Binding this site means satisfying two kinds of chemistry at once. The target offers greasy ground, with tryptophan, phenylalanine, methionine and proline side chains close together, but polar and charged groups interrupt it. Alongside runs a strand whose backbone can pair with a strand from a partner. A binder must bury hydrophobic surface, answer the polar groups, and keep its own strand in register. The target is a CENP-V/GFA domain-containing protein from Parerythrobacter, and the binder is a 67-residue minibinder. All structures and binding effects described here are computed; however plausible, none has been measured.

Target sequence: MSYVCSKPPVWSCSCHCKACQKLSGAPFVSAFSVPSASVEISGETISFTRESDAGNRVRTSSCAHCGTRVFAQSDGAKHLINIFAGTLSDPSGFRPVSNVYLSEAASWIDPPEADFNFPGMPAA
Starting binder sequence: QRNFPFSEEDIEEVLEELDEEELEEALEDIRALFRYMYGRDPSEEEIELFLFMYLHNKKYRHLKSDI

The predicted pose of the binder on its target:
Amino acid sequence: MSYVCSKPPVWSCSCHCKACQKLSGAPFVSAFSVPSASVEISGETISFTRESDAGNRVRTSSCAHCGTRVFAQSDGAKHLINIFAGTLSDPSGFRPVSNVYLSEAASWIDPPEADFNFPGMPAA
Amino acid sequence: QRNFPFSEEDIEEVLEELDEEELEEALEDIRALFRYMYGRDPSEEEIELFLFMYLHNKKYRHLKSDI
């Protein structure tokens, strides 16, 4: 499968929360959010739907041929799509603007460099 | 300082780089993002922070993948 975004991300982060660690099997998950209408997605996917703590249905979609987890979408924000940054054809050409949930980060890694660093979600 | 609150210079940078249509689209997207992430609407300070972070993302055009 493939995707092409016609607009820049509205948001991006490396999330260090325990849920993202379990979801990925990695110390953090890097993702960016774009308007759904700005993304052309091609190819076959397999999806898994779960209920978030906020009561929204979240659908995570993987490539049907290789199993790569590519994007997620929530019923609470249907016009946004969250894409896992490790799936980019050129991941070195992109850096998430933030780290979030640093208070939950795995002690054996140094977080990636980012412009904004938060112990939880971004807050004043 | 890169954390909150951000400066008047940061706000001026946002206003200089966005036309009215782009600003409205970003505000709508930020509000949707907050309902997804926080289950609530953003405060004025949170909107300003996310707009400033959005300017850091604008350079990432044409993100794509072939998997």

In the starting model, the binder's second and third helices cover the greasy ground. Leu33, Met37 and Met53 meet target Trp11, and Glu25 forms a salt bridge with target Lys7. Beyond the third helix, a loop carries Tyr60 to target Phe94, and a short C-terminal strand, residues 64 to 67, pairs with the target. This is the first parent sequence.

The first variant carries Y38D and L63Y, and is predicted to bind more weakly than the parent sequence. Tyr38, on helix 2, packs against target Met121 and hydrogen-bonds to the backbone of Pro122. Leu63, in the loop before the strand, sits among target Cys5, Pro9, Phe32, Leu88 and Phe94. The model doesn't place either new side chain reliably. Tyrosine is bulkier and more polar than leucine, which may suit that greasy pocket poorly, but the two effects can't be separated.

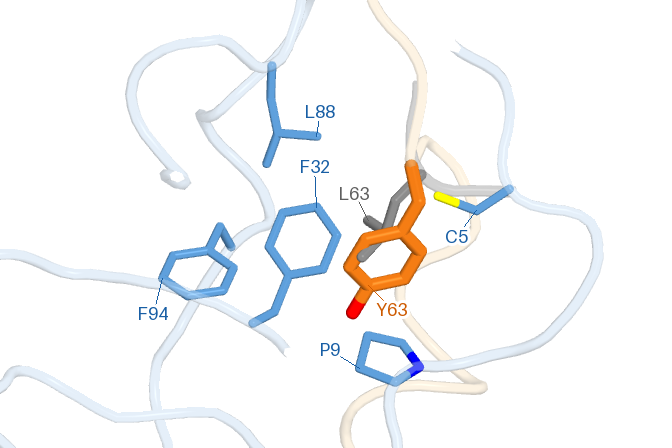
L63Y, with the old side chain in gray, the new one in orange, and target residues Cys5, Pro9, Phe32, Leu88 and Phe94 in blue. Dashes in these pictures mark polar contacts in a single prediction; the text counts only contacts that most of the models share.

The next variant pairs H62L with D66L. It is expected to reduce affinity sharply. His62, in the loop, makes only slight contact with target Cys5. Asp66, on the strand, packs on target Ser2, while its backbone hydrogen-bonds to Ser89. Neither leucine has a dependable modelled position. One inference is that two added greasy side chains gain little in places that offer them so little hydrophobic contact.

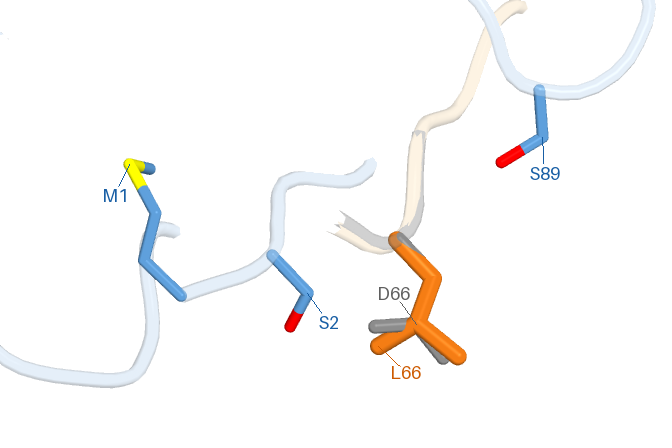
D66L on the binder's strand, with target residues Met1, Ser2 and Ser89.

R2M and M53H come together in a variant predicted to be harmful. Arg2, near the start of the chain, only grazes target Phe116. Met53, in the middle of helix 3, packs against target Trp11, Val97, Phe116 and Phe118. The replacements' contacts are uncertain in the model. Histidine is more polar than methionine, so it probably fits this hydrophobic cluster less well, though R2M may contribute too.

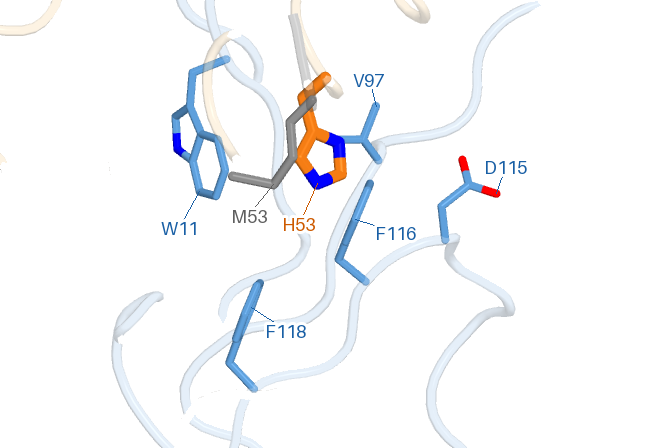
M53H, with the variant laid onto the earlier design's pose, near target residues Trp11, Val97, Asp115, Phe116 and Phe118.

With Y60R and S65V, the variant is predicted to bind much more weakly. Tyr60 packs on target Phe94 and hydrogen-bonds to the backbone of Arg95. Ser65 pairs backbone to backbone with target Tyr3, and its side chain reaches the backbone of Thr87. No trustworthy contacts are modelled for either replacement. Arginine brings positive charge close to target Arg95, a likely source of repulsion, but the share due to S65V is unknown.

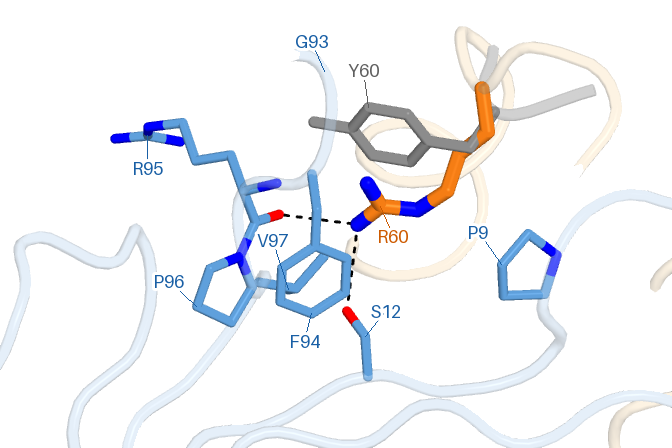
Y60R in the binder's loop, with target residues Pro9, Phe94, Arg95 and Val97 among those drawn.

Y36D and D66S make up the next variant, which is predicted to bind more tightly; both edits are carried forward. On helix 2, Tyr36 packs on target Ser74 and Ala77. Asp36 instead hydrogen-bonds to Asn56 and Ser74 while resting against Gly76 and Ala77. On the strand, Ser66 gives up the packing on Ser2 but keeps the backbone hydrogen bond to Ser89. A small, polar acid plausibly suits the polar groups around position 36, although the pair doesn't reveal which edit helps.

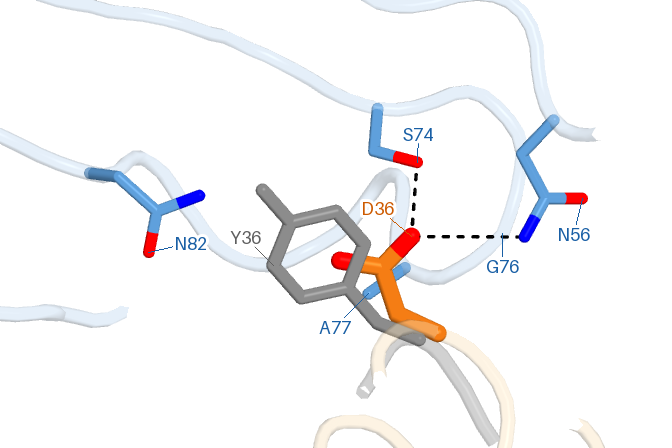
Y36D on helix 2, with target residues Asn56, Ser74, Gly76 and Ala77 among those drawn.

Y38H is tried alone, and this edit is predicted to be helpful. It joins the parent sequence. His38 repeats what Tyr38 does, packing on target Met121 and hydrogen-bonding to the backbone of Pro122, while nearby Met53 now also touches Pro122. A polar aromatic ring evidently can serve both neighbors in the model, but the contacts don't show clearly why histidine should surpass tyrosine.

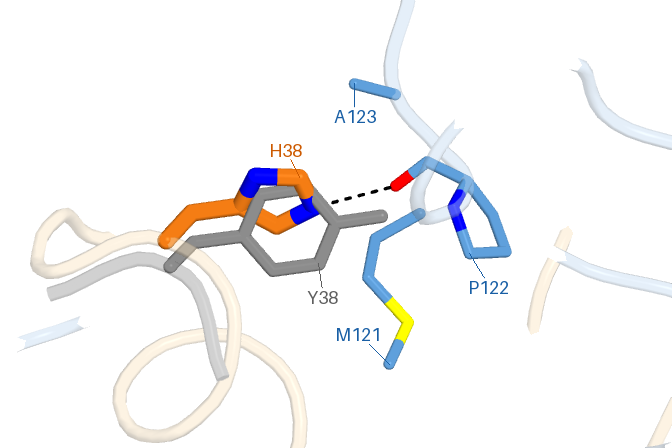
Y38H on helix 2, with target residues Met121, Pro122 and Ala123.

The variant with E46V and S65N is expected to lose a great deal of affinity. Glu46, on helix 3, packs on target Ala123 and Ala124 and hydrogen-bonds to the backbone of Ala124. Val46 keeps the packing but, lacking a polar group, can't keep that bond. Asn65 preserves the strand pairing with target Tyr3 and even adds a side-chain bond to its backbone, yet neighboring Ile67 loses contact with Val70 and Thr87. The lost bond at position 46 may matter, but it can't be credited with the whole drop.

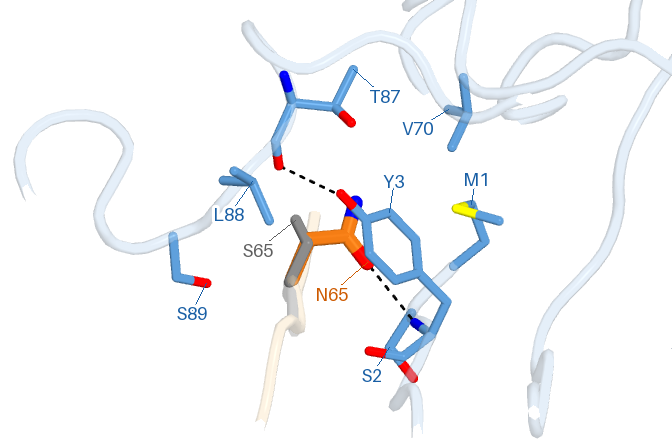
S65N on the binder's strand, with target residues Tyr3, Val70, Thr87, Leu88 and Ser89 among those drawn.

N57S and S65G together give a variant predicted to bind more tightly, and both enter the parent sequence. Asn57, on helix 3, packs on target Pro9 and hydrogen-bonds to Ser12; Ser57 keeps only the packing. Gly65 retains the backbone pairing with Tyr3 but loses the serine's other contacts. Lys58 now packs on Pro8 and Tyr60 on Arg95. These modest gains sit beside real losses, so the contacts don't explain the improvement.

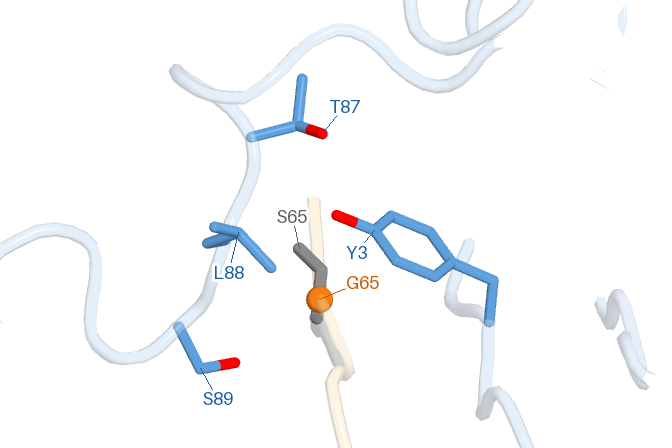
S65G on the binder's strand, with target residues Tyr3, Thr87, Leu88 and Ser89.

Q1N and I67V leave predicted affinity about where it was, and the parent sequence stands. Residue 1 has no lasting target contact with either side chain. Val67, at the end of the strand, keeps the backbone pairing with target Met1 and the packing on Cys63, Thr68 and Thr87, and adds Cys66. Valine and isoleucine are both branched and hydrophobic, which probably makes the exchange an easy one.

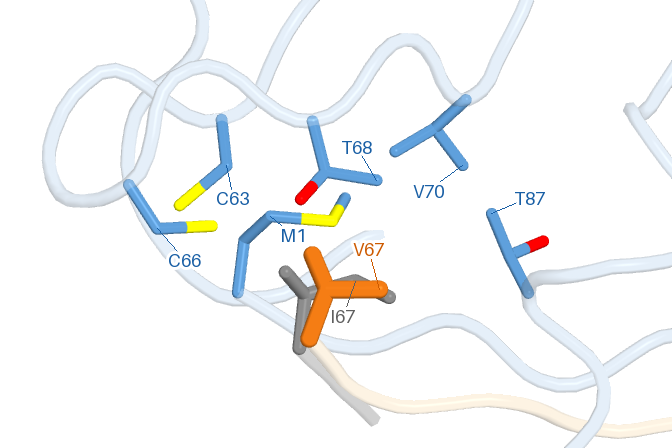
I67V on the binder's strand, with target residues Met1, Cys63, Cys66, Thr68, Val70 and Thr87.

F4K and K58R also form a variant with essentially unchanged predicted binding, so neither is adopted. In the current model, residue 4 has no steady target contact before or after the edit. Arg58, on helix 3, packs on target Pro8 just as Lys58 does. Both are long and positively charged, a likely reason for the small effect.

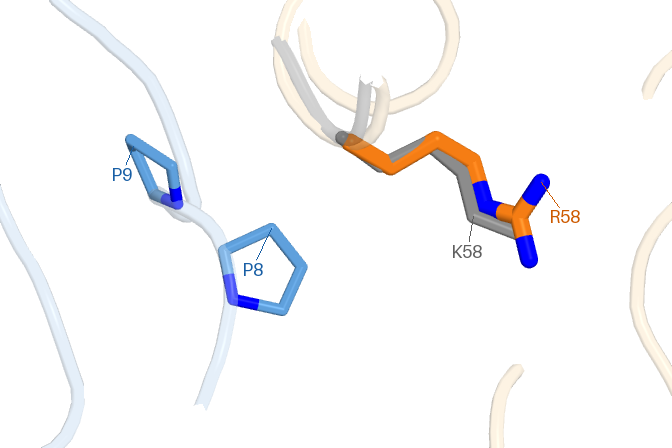
K58R on helix 3, with target residues Pro8 and Pro9.

E45K, tested by itself, is predicted to be neutral, and the parent sequence doesn't change. This helix 3 residue only brushes target Ala124, whether glutamate or lysine. Even a reversal of charge seems to count for little where contact is so slight.

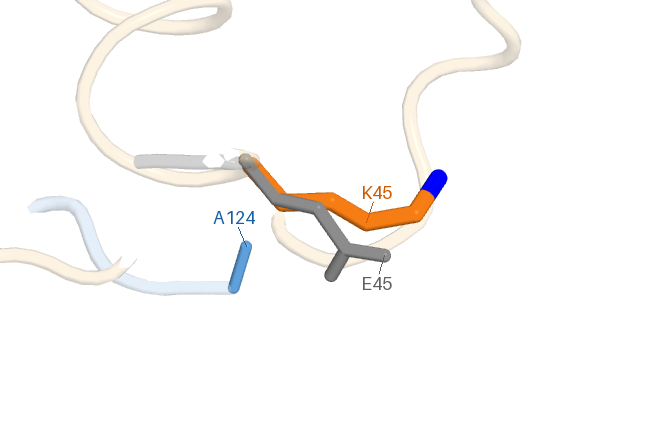
E45K on helix 3, with target residue Ala124.

The variant carrying R40M and Y60E is predicted to bind far more weakly. Arg40, in the loop after helix 2, has only a glancing contact with target Ala123, which Met40 loses. Glu60 still touches Phe94 and hydrogen-bonds to the backbone of Arg95, but no longer packs on Arg95; elsewhere, Leu63 loses Phe94. Replacing an aromatic ring with a charged chain beside Phe94 is a plausible cause, with R40M a possible contributor.

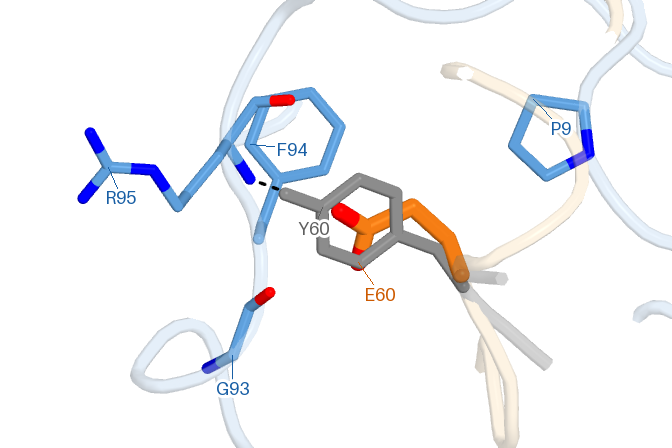
Y60E in the binder's loop, with target residues Pro9, Gly93, Phe94 and Arg95.

S57M and G65L are combined next, and a large loss of affinity is expected. Met57 reaches much more of the target, packing on Pro9, Val10, Trp11, Ser12 and Val97. Leu65, however, has no steady contact, and the strand pairing with Tyr3 disappears. Tyr60 also comes away from Phe94. The bulk added at these two positions may disturb the fit, whatever the extra methionine contacts contribute.

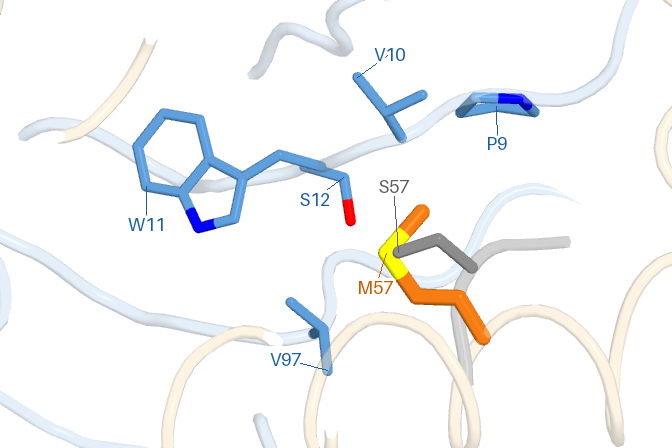
S57M on helix 3, with target residues Pro9, Val10, Trp11, Ser12 and Val97.

D36P with Y60F is another variant predicted to be strongly harmful. Pro36 loses the hydrogen bonds to target Asn56 and Ser74. Phe60 stays on Phe94 and gains Leu88 and Gly93, but gives up Arg95, including the bond to its backbone. His56 also loses its contacts with Val97, Asp115 and Phe116. Both edits remove polar groups that hydrogen-bond to the target, which probably hurts, and proline is generally a poor fit within a helix.

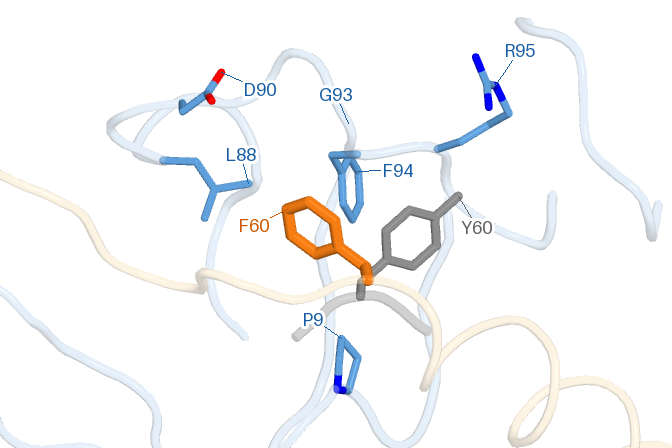
Y60F in the binder's loop, with target residues Pro9, Leu88, Gly93, Phe94 and Arg95 among those drawn.

E28K and L49F produce no meaningful predicted change, so the parent sequence is kept. Lys28, on helix 2, packs on target His79, which Glu28 scarcely reaches. Phe49, on helix 3, holds on to Phe116 and Phe118 but drops Pro122, and Tyr60 loses its bond to the backbone of Arg95. Phenylalanine remains hydrophobic, which may be why position 49 tolerates it.

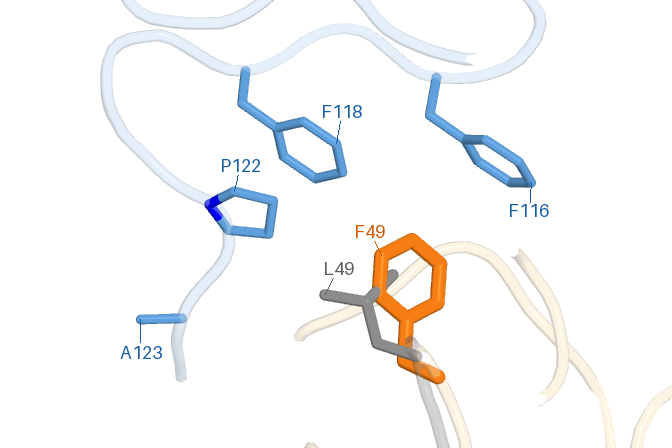
L49F on helix 3, with target residues Phe116, Phe118, Pro122 and Ala123.

K58R and I67V, now together, are predicted to be harmless but no improvement. Arg58 keeps its place on target Pro8. Val67 keeps its pairing with Met1 and packs on Cys66 and Val70 as well as the earlier neighbors. Tyr60 trades Arg95 for Pro9. As before, each edit preserves the character of the side chain, a reasonable explanation for the level result.

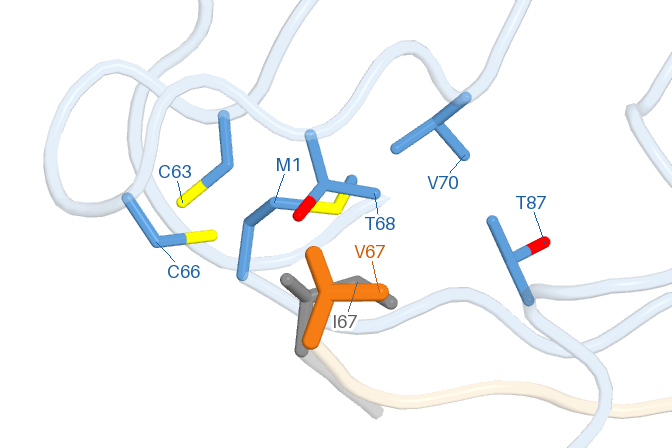
I67V on the binder's strand, with target residues Met1, Cys63, Cys66, Thr68, Val70 and Thr87.

The best design overall is therefore the parent sequence carrying Y36D, Y38H, N57S, S65G and D66S. It is predicted to bind far more tightly than the starting binder.

Final binder sequence: QRNFPFSEEDIEEVLEELDEEELEEALEDIRALFRDMHGRDPSEEEIELFLFMYLHSKKYRHLKGSI

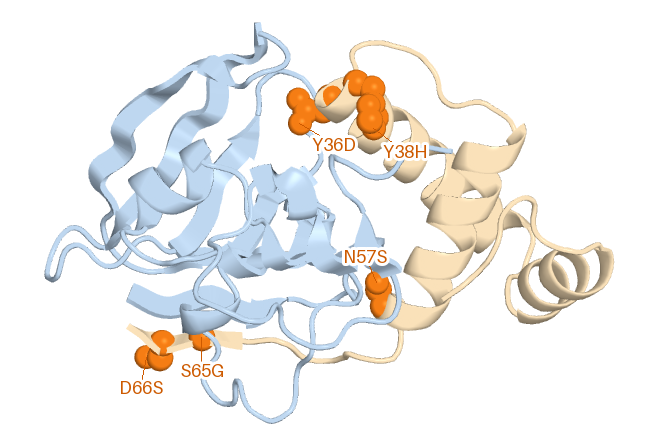
The whole final complex, with the target in pale blue, the binder in pale orange, and the side chains that differ from the start as orange spheres.

For this target, the predictions favor a hydrophobic core on the two helices: Leu33, Met37 and Met53 around target Trp11, with Leu49 or phenylalanine near Phe116 and Phe118. Polar replacement of Met53 looks unwise, though it was tried only alongside another edit. Around that core, polar groups need specific partners. Glu25 answers Lys7, Asp36 meets Asn56 and Ser74, and Glu46 bonds to the backbone of Ala124. At position 38, a polar aromatic ring is favored, with histidine ahead of tyrosine in a direct comparison.

Tyr60 deserves particular care: arginine, glutamate and phenylalanine all appear in much weaker predicted variants, each with a second edit. Keeping both its ring and its hydroxyl is the cautious choice. Leu63 is best left hydrophobic and no larger.

On the strand, the backbone does much of the work. Glycine at 65 and serine at 66 belong to improved variants, while valine, asparagine and leucine at 65, and leucine at 66, belong to much weaker ones. Small residues are the safer choice there, even though no test isolates them. Position 67 accepts isoleucine or valine, and position 58 lysine or arginine. At the edge, position 45 has little influence, so effort is better spent on the core, Tyr60 and the strand.